# Sequence edits to a nanobody against a CGGC domain-containing protein

The target is a CGGC domain-containing protein from an unclassified member of the Chloroflexota, and the binder is a nanobody; residues in both are numbered sequentially along the chain shown.

Target sequence: MVKIGIIRCYENSERCAGWNCFPAMANRTGKFEGYDKIEIVGFDTCGGCGHGKADKIVKNAKKLKQHGAEVIHLGNCIVGDCPSRDIYIKELKKRVKLPIIERTHGGPTPEQMAAYRAAEEAKKAKAAAARKARRERAKAGK

Starting binder sequence: QVQLVESGGGLVQPGRSLRLSCAASGYDDFGIYAAWYRQAPGKQRELVASIAIGDRIKYADSVKGRFTISRDNGKNTVYLQMNSLKPEDTAVYYCNVGRKKYWGQGTQVTVSS

Co-folded model of the target and the binder:
């Protein structure tokens, strides 16, 4: 029996109650294919966006560890979409000292990863264009 | 597409050693579970050794003390060190990940005088 904690995106939690995480666990699909018996000790969040620090997600992971988690899975909403994912993974491995598994309901294929990277670059370009447009309006607005 | 490629099999005399390797591509969950199975002619495929998350290792009774499973997650590779080989170890050895979901093509190990 392996005791598992899951941490997913705080902002996404408003719209997602784990619709893909829990079926993947129940059916041993995606990142759960290697497990036999599992116990879920908690389903928590990263603690919120915006500060660039991993203190909140590390605190939440330590609570999962304290309640018996032997491994932490990071939700696809963090690994796929969160700008802080790399710092989160690094700090979790360093400060919590548990295995950190990226994703829950599947790993990306090379095709899926390429599509994700293209979407991220388009999003960054859109945000950068919006910031530039605001700066240009501020100059013109006197 | 998951691909598993076994290597390191061969013909050896009793008492000798072999080291099997299995390299994976298209599969990045090696740290959760990996295993070696074997199948002798006319027999069913049987578990030889497995290594799961938290370094939880199991061996078949017939190989315990002689075989050692290990892995290198950075290389997506699992190994089987087979010492003190016996004729009854003769089989095709298969790498497995995903709890019987993904299999390699197998590598032949023959232990004969």
């Amino acid at each position: 029996m392996v005791k598992i904690g899951i941490i997913r995106c705080y902002e996404n939690s408003e719209r997602c109650a784990g619709w893909n995480c829990f079926p993947a666990m129940a059916n041993r699909t995606g990142k759960f294919e290697g497990y036999d018996k599992i116990e879920i000790v908690g389903f928590d969040t990263c603690g919120g966006c915006g500060h660039g620090k991993a203190d909140k997600i590390v605190k939440n992971a330590k609570k999962l560890k304290q309640h018996g988690a032997e491994v932490i899975h990071l939700g696809n909403c963090i690994v796929g979409d969160c700008p802080s994912r790399d710092i989160y993974i690094k700090e979790l491995k360093k400060r919590v000292k548990l295995p950190i598994i990226e994703r829950t309901h599947g790993g990306p294929t090379p095709e899926q990863m390429a599509a994700y990277r293209a979407a991220e670059e388009a999003k960054k370009a859109k945000a950068a264009a919006a910031r530039k447009a605001r700066r240009e309006r501020a100059k013109a607005g006197k | 597409q998951v691909q598993l490629v076994e290597s390191g099999g061969g013909l050896v005399q009793p008492g000798r050693s072999l080291r099997l390797s299995c390299a994976a591509s298209g599969y990045d969950d090696f740290g959760i579970y990996a295993a070696w199975y074997r199948q002798a002619p006319g027999k069913q495929r049987e578990l030889v050794a497995s290594i799961a998350i938290g370094d939880r290792i199991k061996y078949a009774d017939s190989v315990k003390g002689r075989f050692t499973i290990s892995r290198d997650n950075g290389k997506n590779t699992v190994y089987l060190q087979m010492n003190s080989l016996k004729p009854e170890d003769t089989a095709v050895y298969y790498c497995n990940v995903g709890r019987k979901k993904y299999w390699g093509q197998g590598t032949q190990v023959t232990v004969s005088s």

All structures and binding outcomes described here are computed by a structure prediction model; none is measured in an assay.

1. The first design carries the edit Y27W in CDR1 of the binder. The Y27W change seems to hurt: predicted binding is plainly weaker than for the parent sequence, here the starting binder. The edit swaps one aromatic side chain for a larger one that lacks the tyrosine hydroxyl. Neither the parent sequence nor the variant is placed reliably on the target, so no contacts are available to explain the loss. Y27 is kept.

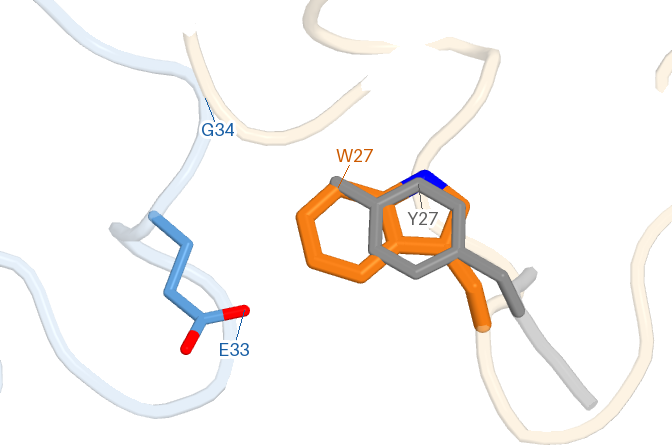
Close-up of Y27W with target residues E33 and G34; the old side chain is gray, the new one orange and the target's residues blue. In every panel, a dashed line is a polar contact in that particular model; the discussion ignores those that don't recur across predictions.

2. The second design combines R56I in CDR2 with Y102Q in CDR3. If R56I + Y102Q is tested, it should come out behind the parent sequence, by a plain margin. The first edit replaces a positive charge with a greasy side chain, and the second replaces an aromatic ring with a smaller polar amide. With no dependable placement before or after, the contacts offer no explanation, and the pair does not show which edit is responsible. Both original residues stay.

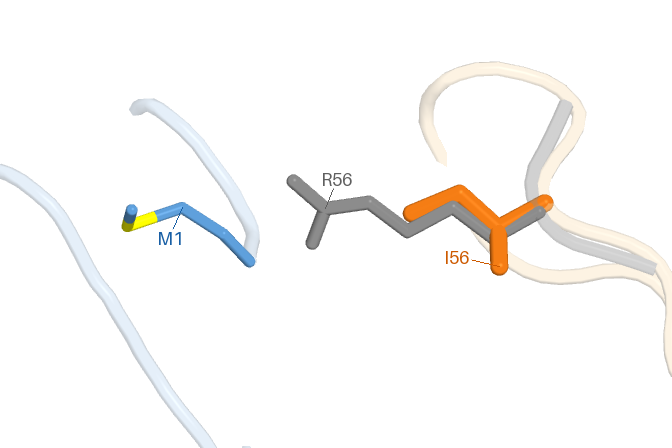
Close-up of R56I with target residue M1, the old binder laid onto the new pose.

3. The third design carries R56K in CDR2. With R56K, predicted binding comes out about equal to that of the parent sequence. Lysine keeps the positive charge of arginine, which may be why little changes, although the binder still has no reliable placement and the contacts cannot confirm this. The edit is not carried forward, and R56 remains.

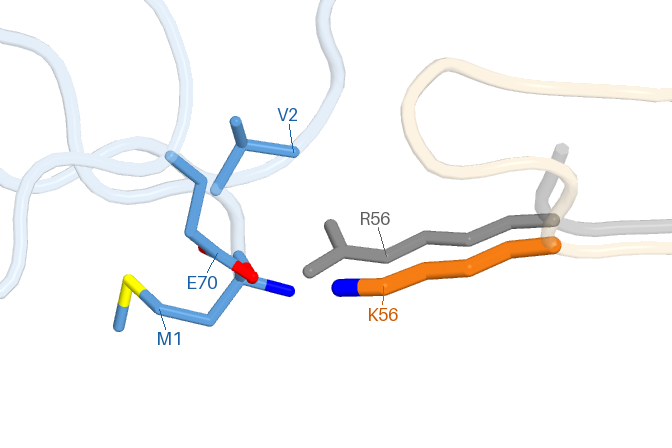
Close-up of R56K with target residues M1, V2 and E70.

4. The fourth design carries D29N in CDR1. When D29N is introduced into the parent sequence, predicted binding to the target is improved by a large margin. D29 has no dependable contacts to describe, whereas N29 sits in a confidently modelled interface against the target loop that runs from G30 to D36. Its side chain hydrogen-bonds to the backbone of G30 and E33 and to K31, and it also rests against K31. A likely reason is that a neutral amide suits a site beside the acidic E33 better than a second negative charge does. D29N is carried forward.

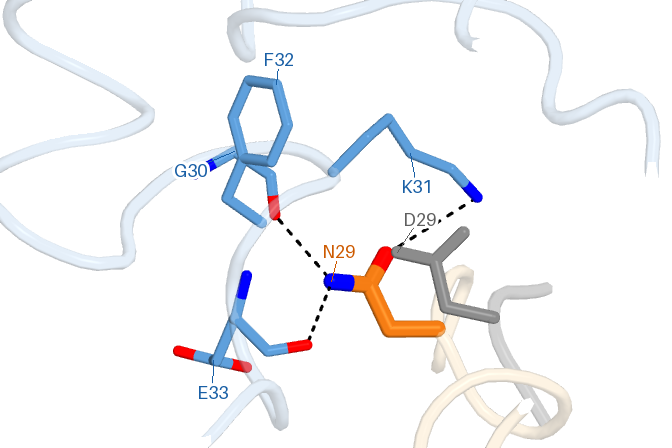
Close-up of D29N with target residues G30, K31, F32 and E33.

5. The fifth design adds Y33N, also in CDR1, to the sequence that now contains N29. The binder bearing Y33N is predicted to underperform the parent sequence by a large margin. Both Y33 and N33 lie against G34 of the target, and the variant even gains a contact between the binder's K101 and the target's E33. The contact list therefore explains little. One possible reason is that the small, polar asparagine covers the glycine less fully than an aromatic ring. Y33 is kept.

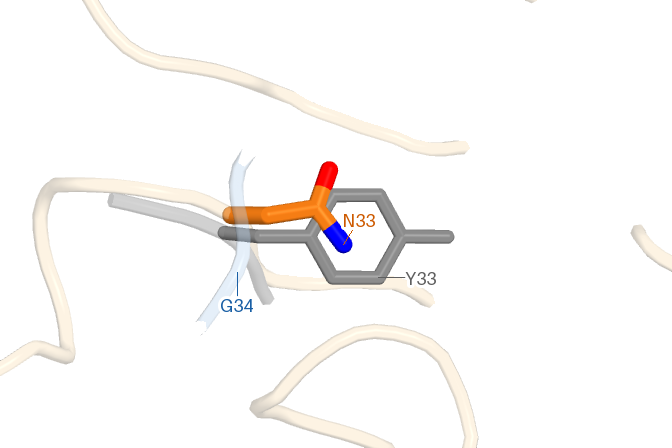
Close-up of Y33N with target residue G34.

6. The sixth design combines N29Y and I32L in CDR1. Adding N29Y + I32L to the binder should make binding much weaker, according to the prediction. In the parent sequence, N29 makes its hydrogen bonds to G30, K31 and E33, while I32 contacts G34, Y35 and I101 of the target. In the variant the reliable placement is gone, and these contacts go with it. Tyrosine cannot reproduce the compact amide of asparagine, which may contribute, but the pair does not separate the two effects. Neither edit is carried forward.

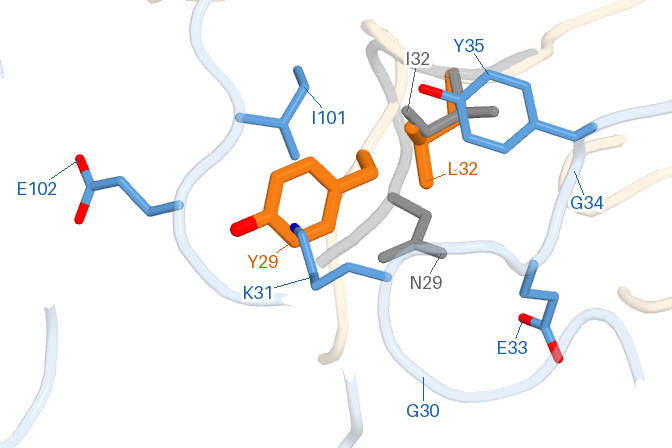
Close-up of N29Y and I32L with target residues G30, K31, E33, G34, Y35, I101 and E102, the variant laid onto the earlier design's pose.

7. The seventh design carries Y102L in CDR3. The Y102L change seems to hurt, with a large predicted loss of binding. Y102 makes only slight contact with the target's E33, and L102 makes no lasting contact at all. The binder's N29 also loses its hydrogen bond to K31. Leucine has neither the ring nor the hydroxyl of tyrosine, but so slight a contact does not account for so large a drop, and the cause remains unclear. Y102 is kept.

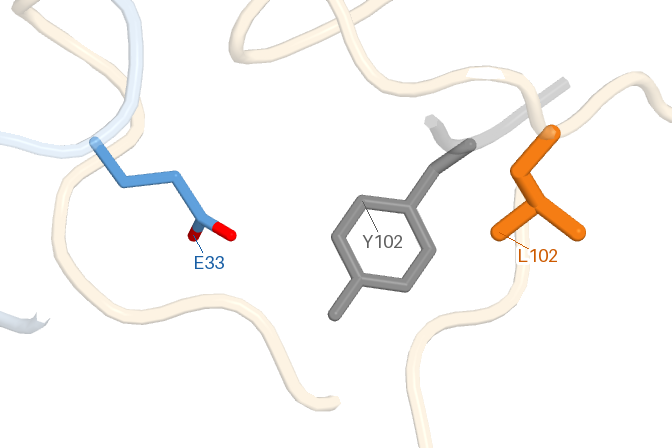
Close-up of Y102L with target residue E33.

8. The eighth design carries D28S in CDR1. If D28S is tested, it should come out level with the parent sequence. At this position the binder's backbone, rather than its side chain, hydrogen-bonds to the target's K31. That bond is present with either residue, which probably explains why removing the negative charge costs so little here. The edit is not carried forward, and D28 stays.

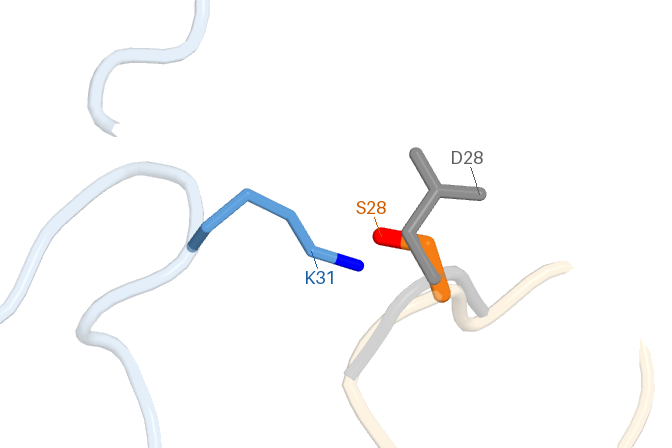
Close-up of D28S with target residue K31.

9. The ninth design combines Y27I and I32K in CDR1. With Y27I + I32K, predicted binding comes out far weaker than for the parent sequence. Y27 hydrogen-bonds to the target's E33 and lies against it, while I32 sits among G34, Y35 and I101. Isoleucine cannot make the hydrogen bond, and lysine brings a charge to a partly greasy site. Either could plausibly do harm, but the reliable placement is lost and the two edits cannot be told apart. Both original residues stay.

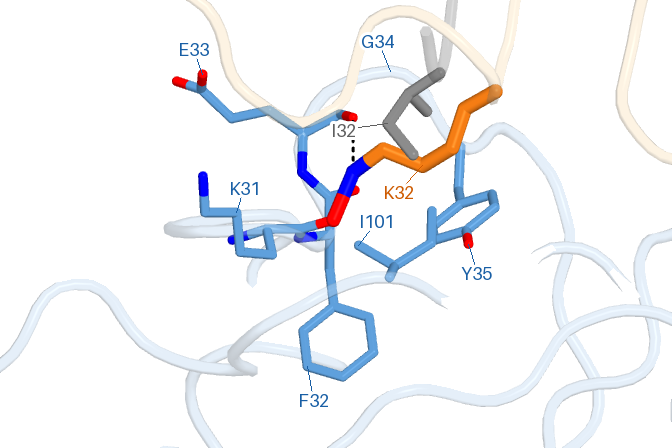
Close-up of I32K with target residues K31, F32, E33, G34, Y35 and I101.

10. The tenth design combines Y27F with N29D, both in CDR1. When Y27F + N29D is introduced into the parent sequence, predicted binding to the target is weakened by a large margin. Phenylalanine keeps the ring of Y27 but not the hydroxyl needed for its hydrogen bond to E33. Aspartate restores a negative charge near that same acidic residue. Both changes fit the loss of a dependable placement, though their shares cannot be separated. Y27 and N29 are kept.

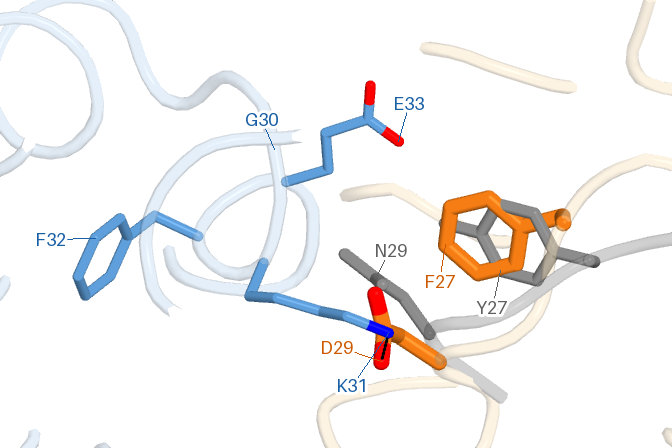
Close-up of Y27F and N29D with target residues G30, K31, F32 and E33.

11. The eleventh design carries G31E in CDR1. The binder bearing G31E is predicted to outperform the parent sequence by a plain margin. G31 has no lasting contact with the target, while E31 reaches I101 and rests against it. Nearby, the binder's D28 gains a salt bridge with the target's K31. The benefit may come from having a side chain where glycine offers none. G31E is carried forward.

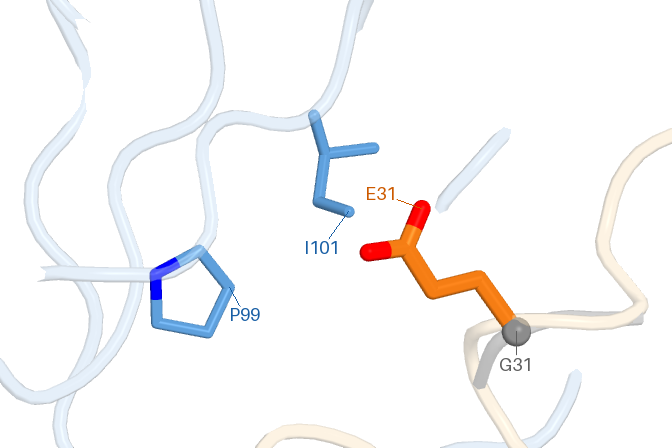
Close-up of G31E with target residues P99 and I101.

12. The twelfth design adds N29Y on its own to the sequence that now contains N29 and E31. Adding N29Y to the binder should make binding much weaker, according to the prediction. Y29 hydrogen-bonds to the target's E33 and lies against it, and the binder's Y102 gains a hydrogen bond to E33 as well. In exchange, the bonds from N29 to the backbone of G30 and E33 and to K31 disappear. Y27 loses its bond to E33, and I53 loses contact with Y35 and I101. The larger side chain probably displaces its neighbors. N29 is kept.

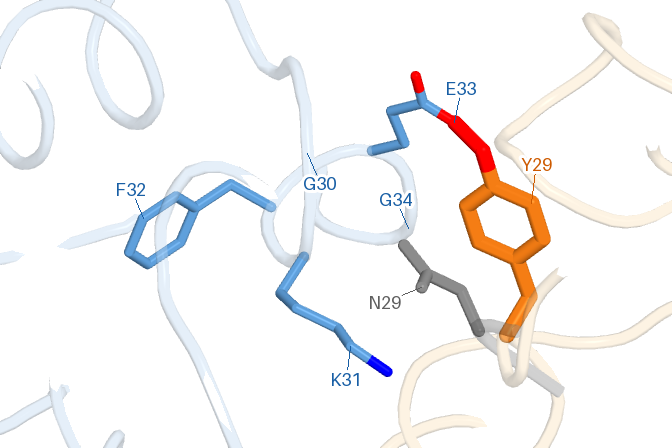
Close-up of N29Y with target residues G30, K31, F32, E33 and G34.

13. The thirteenth design combines G26F in CDR1 with G54L in CDR2. The G26F + G54L change seems to help, with a plain predicted gain over the parent sequence. G26 has no lasting contact, whereas F26 lies against the target's E111. G54 only brushes P99, whereas L54 covers E70, V71 and P99. Some contacts are given up: I32 leaves I101, and I53 leaves V71 and P99. Added greasy surface near V71 and P99 may help, but the gain belongs to the pair. Both edits are carried forward.

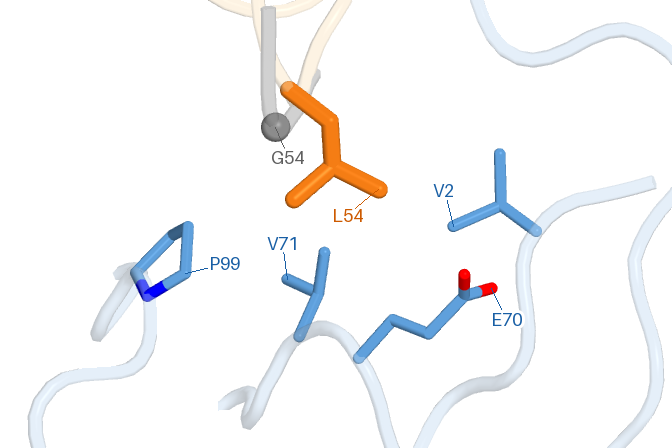
Close-up of G54L with target residues V2, E70, V71 and P99.

14. The fourteenth design carries G98I in CDR3, on the sequence that now also has F26 and L54. If G98I is tested, it should come out far behind the parent sequence. G98 lightly touches the target's E33 and G34, while I98 presses against E33. N29 gains a hydrogen bond to K31 and I32 regains I101, but Y27 loses its bond to E33 and R99 loses contact with Y35. A bulky, greasy side chain is probably a poor partner for a charged glutamate. G98 is kept.

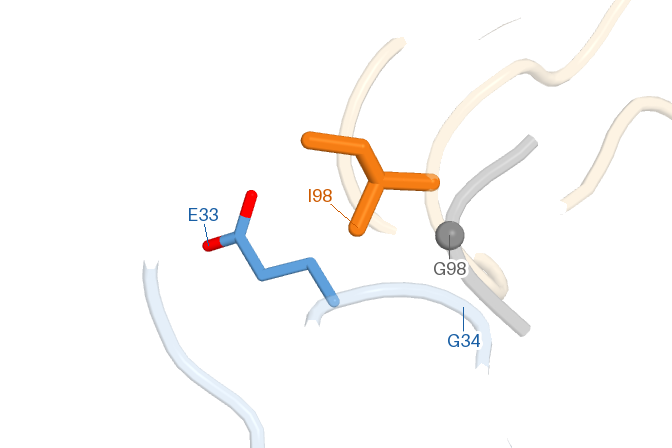
Close-up of G98I with target residues E33 and G34.

15. The fifteenth design carries R99N in CDR3. With R99N, predicted binding comes out about equal to that of the parent sequence. The side chain of R99 hydrogen-bonds to the backbone of G34 and lies along G34, Y35 and D36. N99 keeps only the contact with G34. The unchanged outcome suggests that the lost contacts contribute little overall. The edit is not carried forward, and R99 stays.

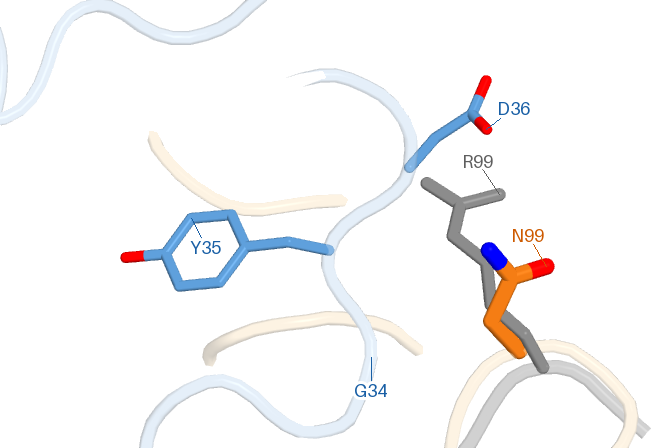
Close-up of R99N with target residues G34, Y35 and D36.

16. The sixteenth design combines E31Y in CDR1 with I53W in CDR2. When E31Y + I53W is introduced into the parent sequence, predicted binding to the target is weakened by a large margin. E31 rests against I101, and I53 sits against V2 and Y35 of the target. The variant has no reliable placement, so neither new residue has contacts to describe. Two much larger aromatic side chains may simply not fit, but the pair does not show which one matters. Both original residues stay.

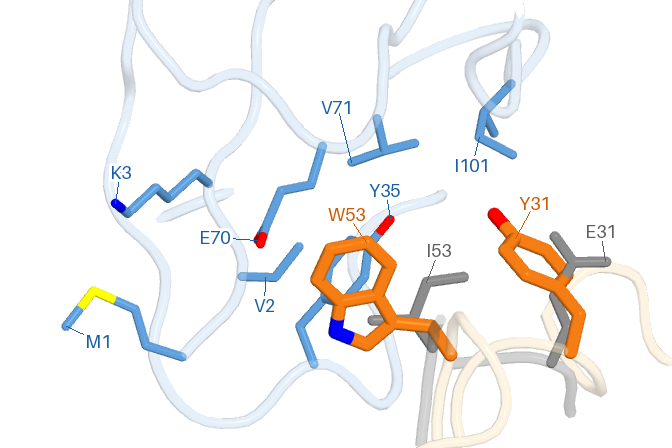
Close-up of E31Y and I53W with target residues M1, V2, K3, Y35, E70, V71 and I101.

17. The seventeenth design combines I32L in CDR1 with Y102L in CDR3. The binder bearing I32L + Y102L is predicted to underperform the parent sequence by a large margin. L32 keeps G34 and Y35 and adds I101, while L102 loses the slight touch on E33. N29 gains a bond to K31 but loses the one to the backbone of E33, K100 gains a salt bridge with E33, Y27 loses its bond to E33, and Y33 leaves G34. Y102L is also harmful alone in an earlier parent sequence, so it may account for much of this; the effect of I32L is not isolated. Neither edit is carried forward.

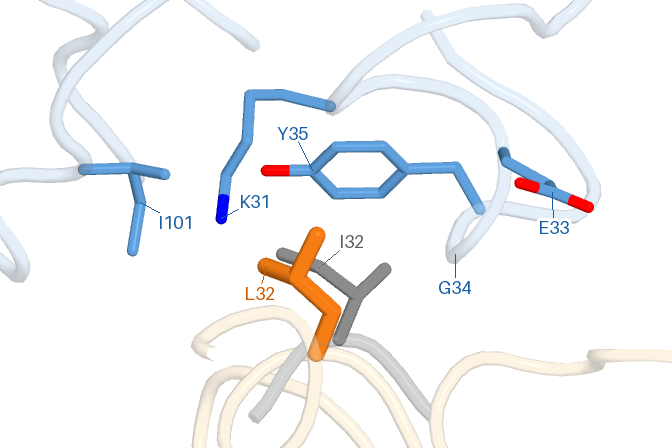
Close-up of I32L with target residues K31, E33, G34, Y35 and I101.

18. The eighteenth design carries R99I in CDR3. Adding R99I to the binder should make binding no different, according to the prediction. I99 still lies against the target's G34 and D36 but gives up the hydrogen bond to the backbone of G34 and the contact with Y35. As with asparagine at this position, losing the charge and the hydrogen bond carries no visible cost, so neither seems essential. The edit is not carried forward, and R99 stays.

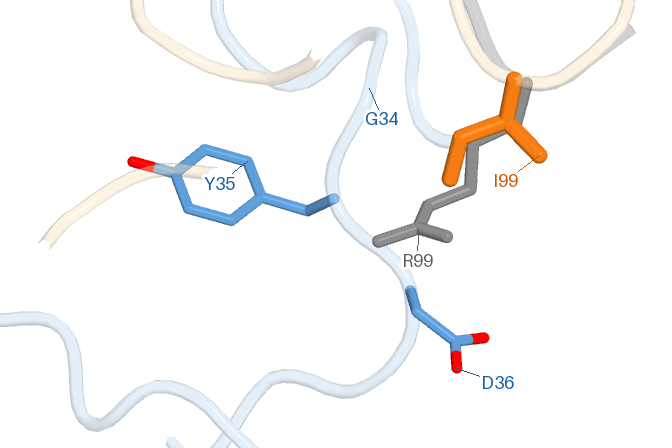
Close-up of R99I with target residues G34, Y35 and D36.

The overall best design is the starting binder with G26F, D29N, G31E and G54L, and its predicted binding is far stronger than that of the start.

Best binder sequence: QVQLVESGGGLVQPGRSLRLSCAASFYDNFEIYAAWYRQAPGKQRELVASIAILDRIKYADSVKGRFTISRDNGKNTVYLQMNSLKPEDTAVYYCNVGRKKYWGQGTQVTVSS

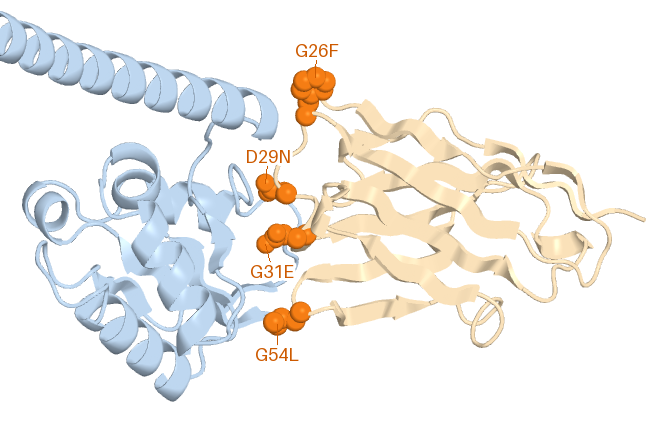
The whole final complex, with the target in pale blue, the binder in pale orange and the side chains that differ from the start as orange spheres.

## What this target wants from a binder

The predictions favor a binder whose CDR1 lies along the target loop from G30 to D36, with CDR2 covering the neighboring surface around V2, E70, V71 and P99. Position 29 has the clearest requirement: a compact, neutral asparagine that hydrogen-bonds to the loop. Aspartate is far worse in the start, and tyrosine is far worse when tried alone. Position 27 favors tyrosine, whose hydroxyl and ring both engage E33. Tryptophan does worse there, while isoleucine and phenylalanine appear only in failing pairs.

Position 33 favors an aromatic tyrosine over asparagine. Position 32 holds isoleucine in the best design, but leucine and lysine were tried only alongside other edits, so its needs are less certain. At position 31, glutamate against I101 is favored over glycine; tyrosine there is tried only together with a change at position 53. Phenylalanine at 26 and leucine at 54 are favored as a pair, with their separate shares unknown.

In CDR3, the predictions favor keeping G98 small and Y102 aromatic, although the contacts of Y102 do not explain its importance. Position 99 is tolerant, accepting arginine, asparagine or isoleucine, and position 28 accepted serine before E31 was present. R56 forms a salt bridge with E70 in the best design, and lysine matched it in the start, so a positive charge is a reasonable but lightly tested choice.

The main things to avoid are a negative charge at 29, a bulky side chain at 29 or 98, and the loss of the tyrosines at 33 and 102.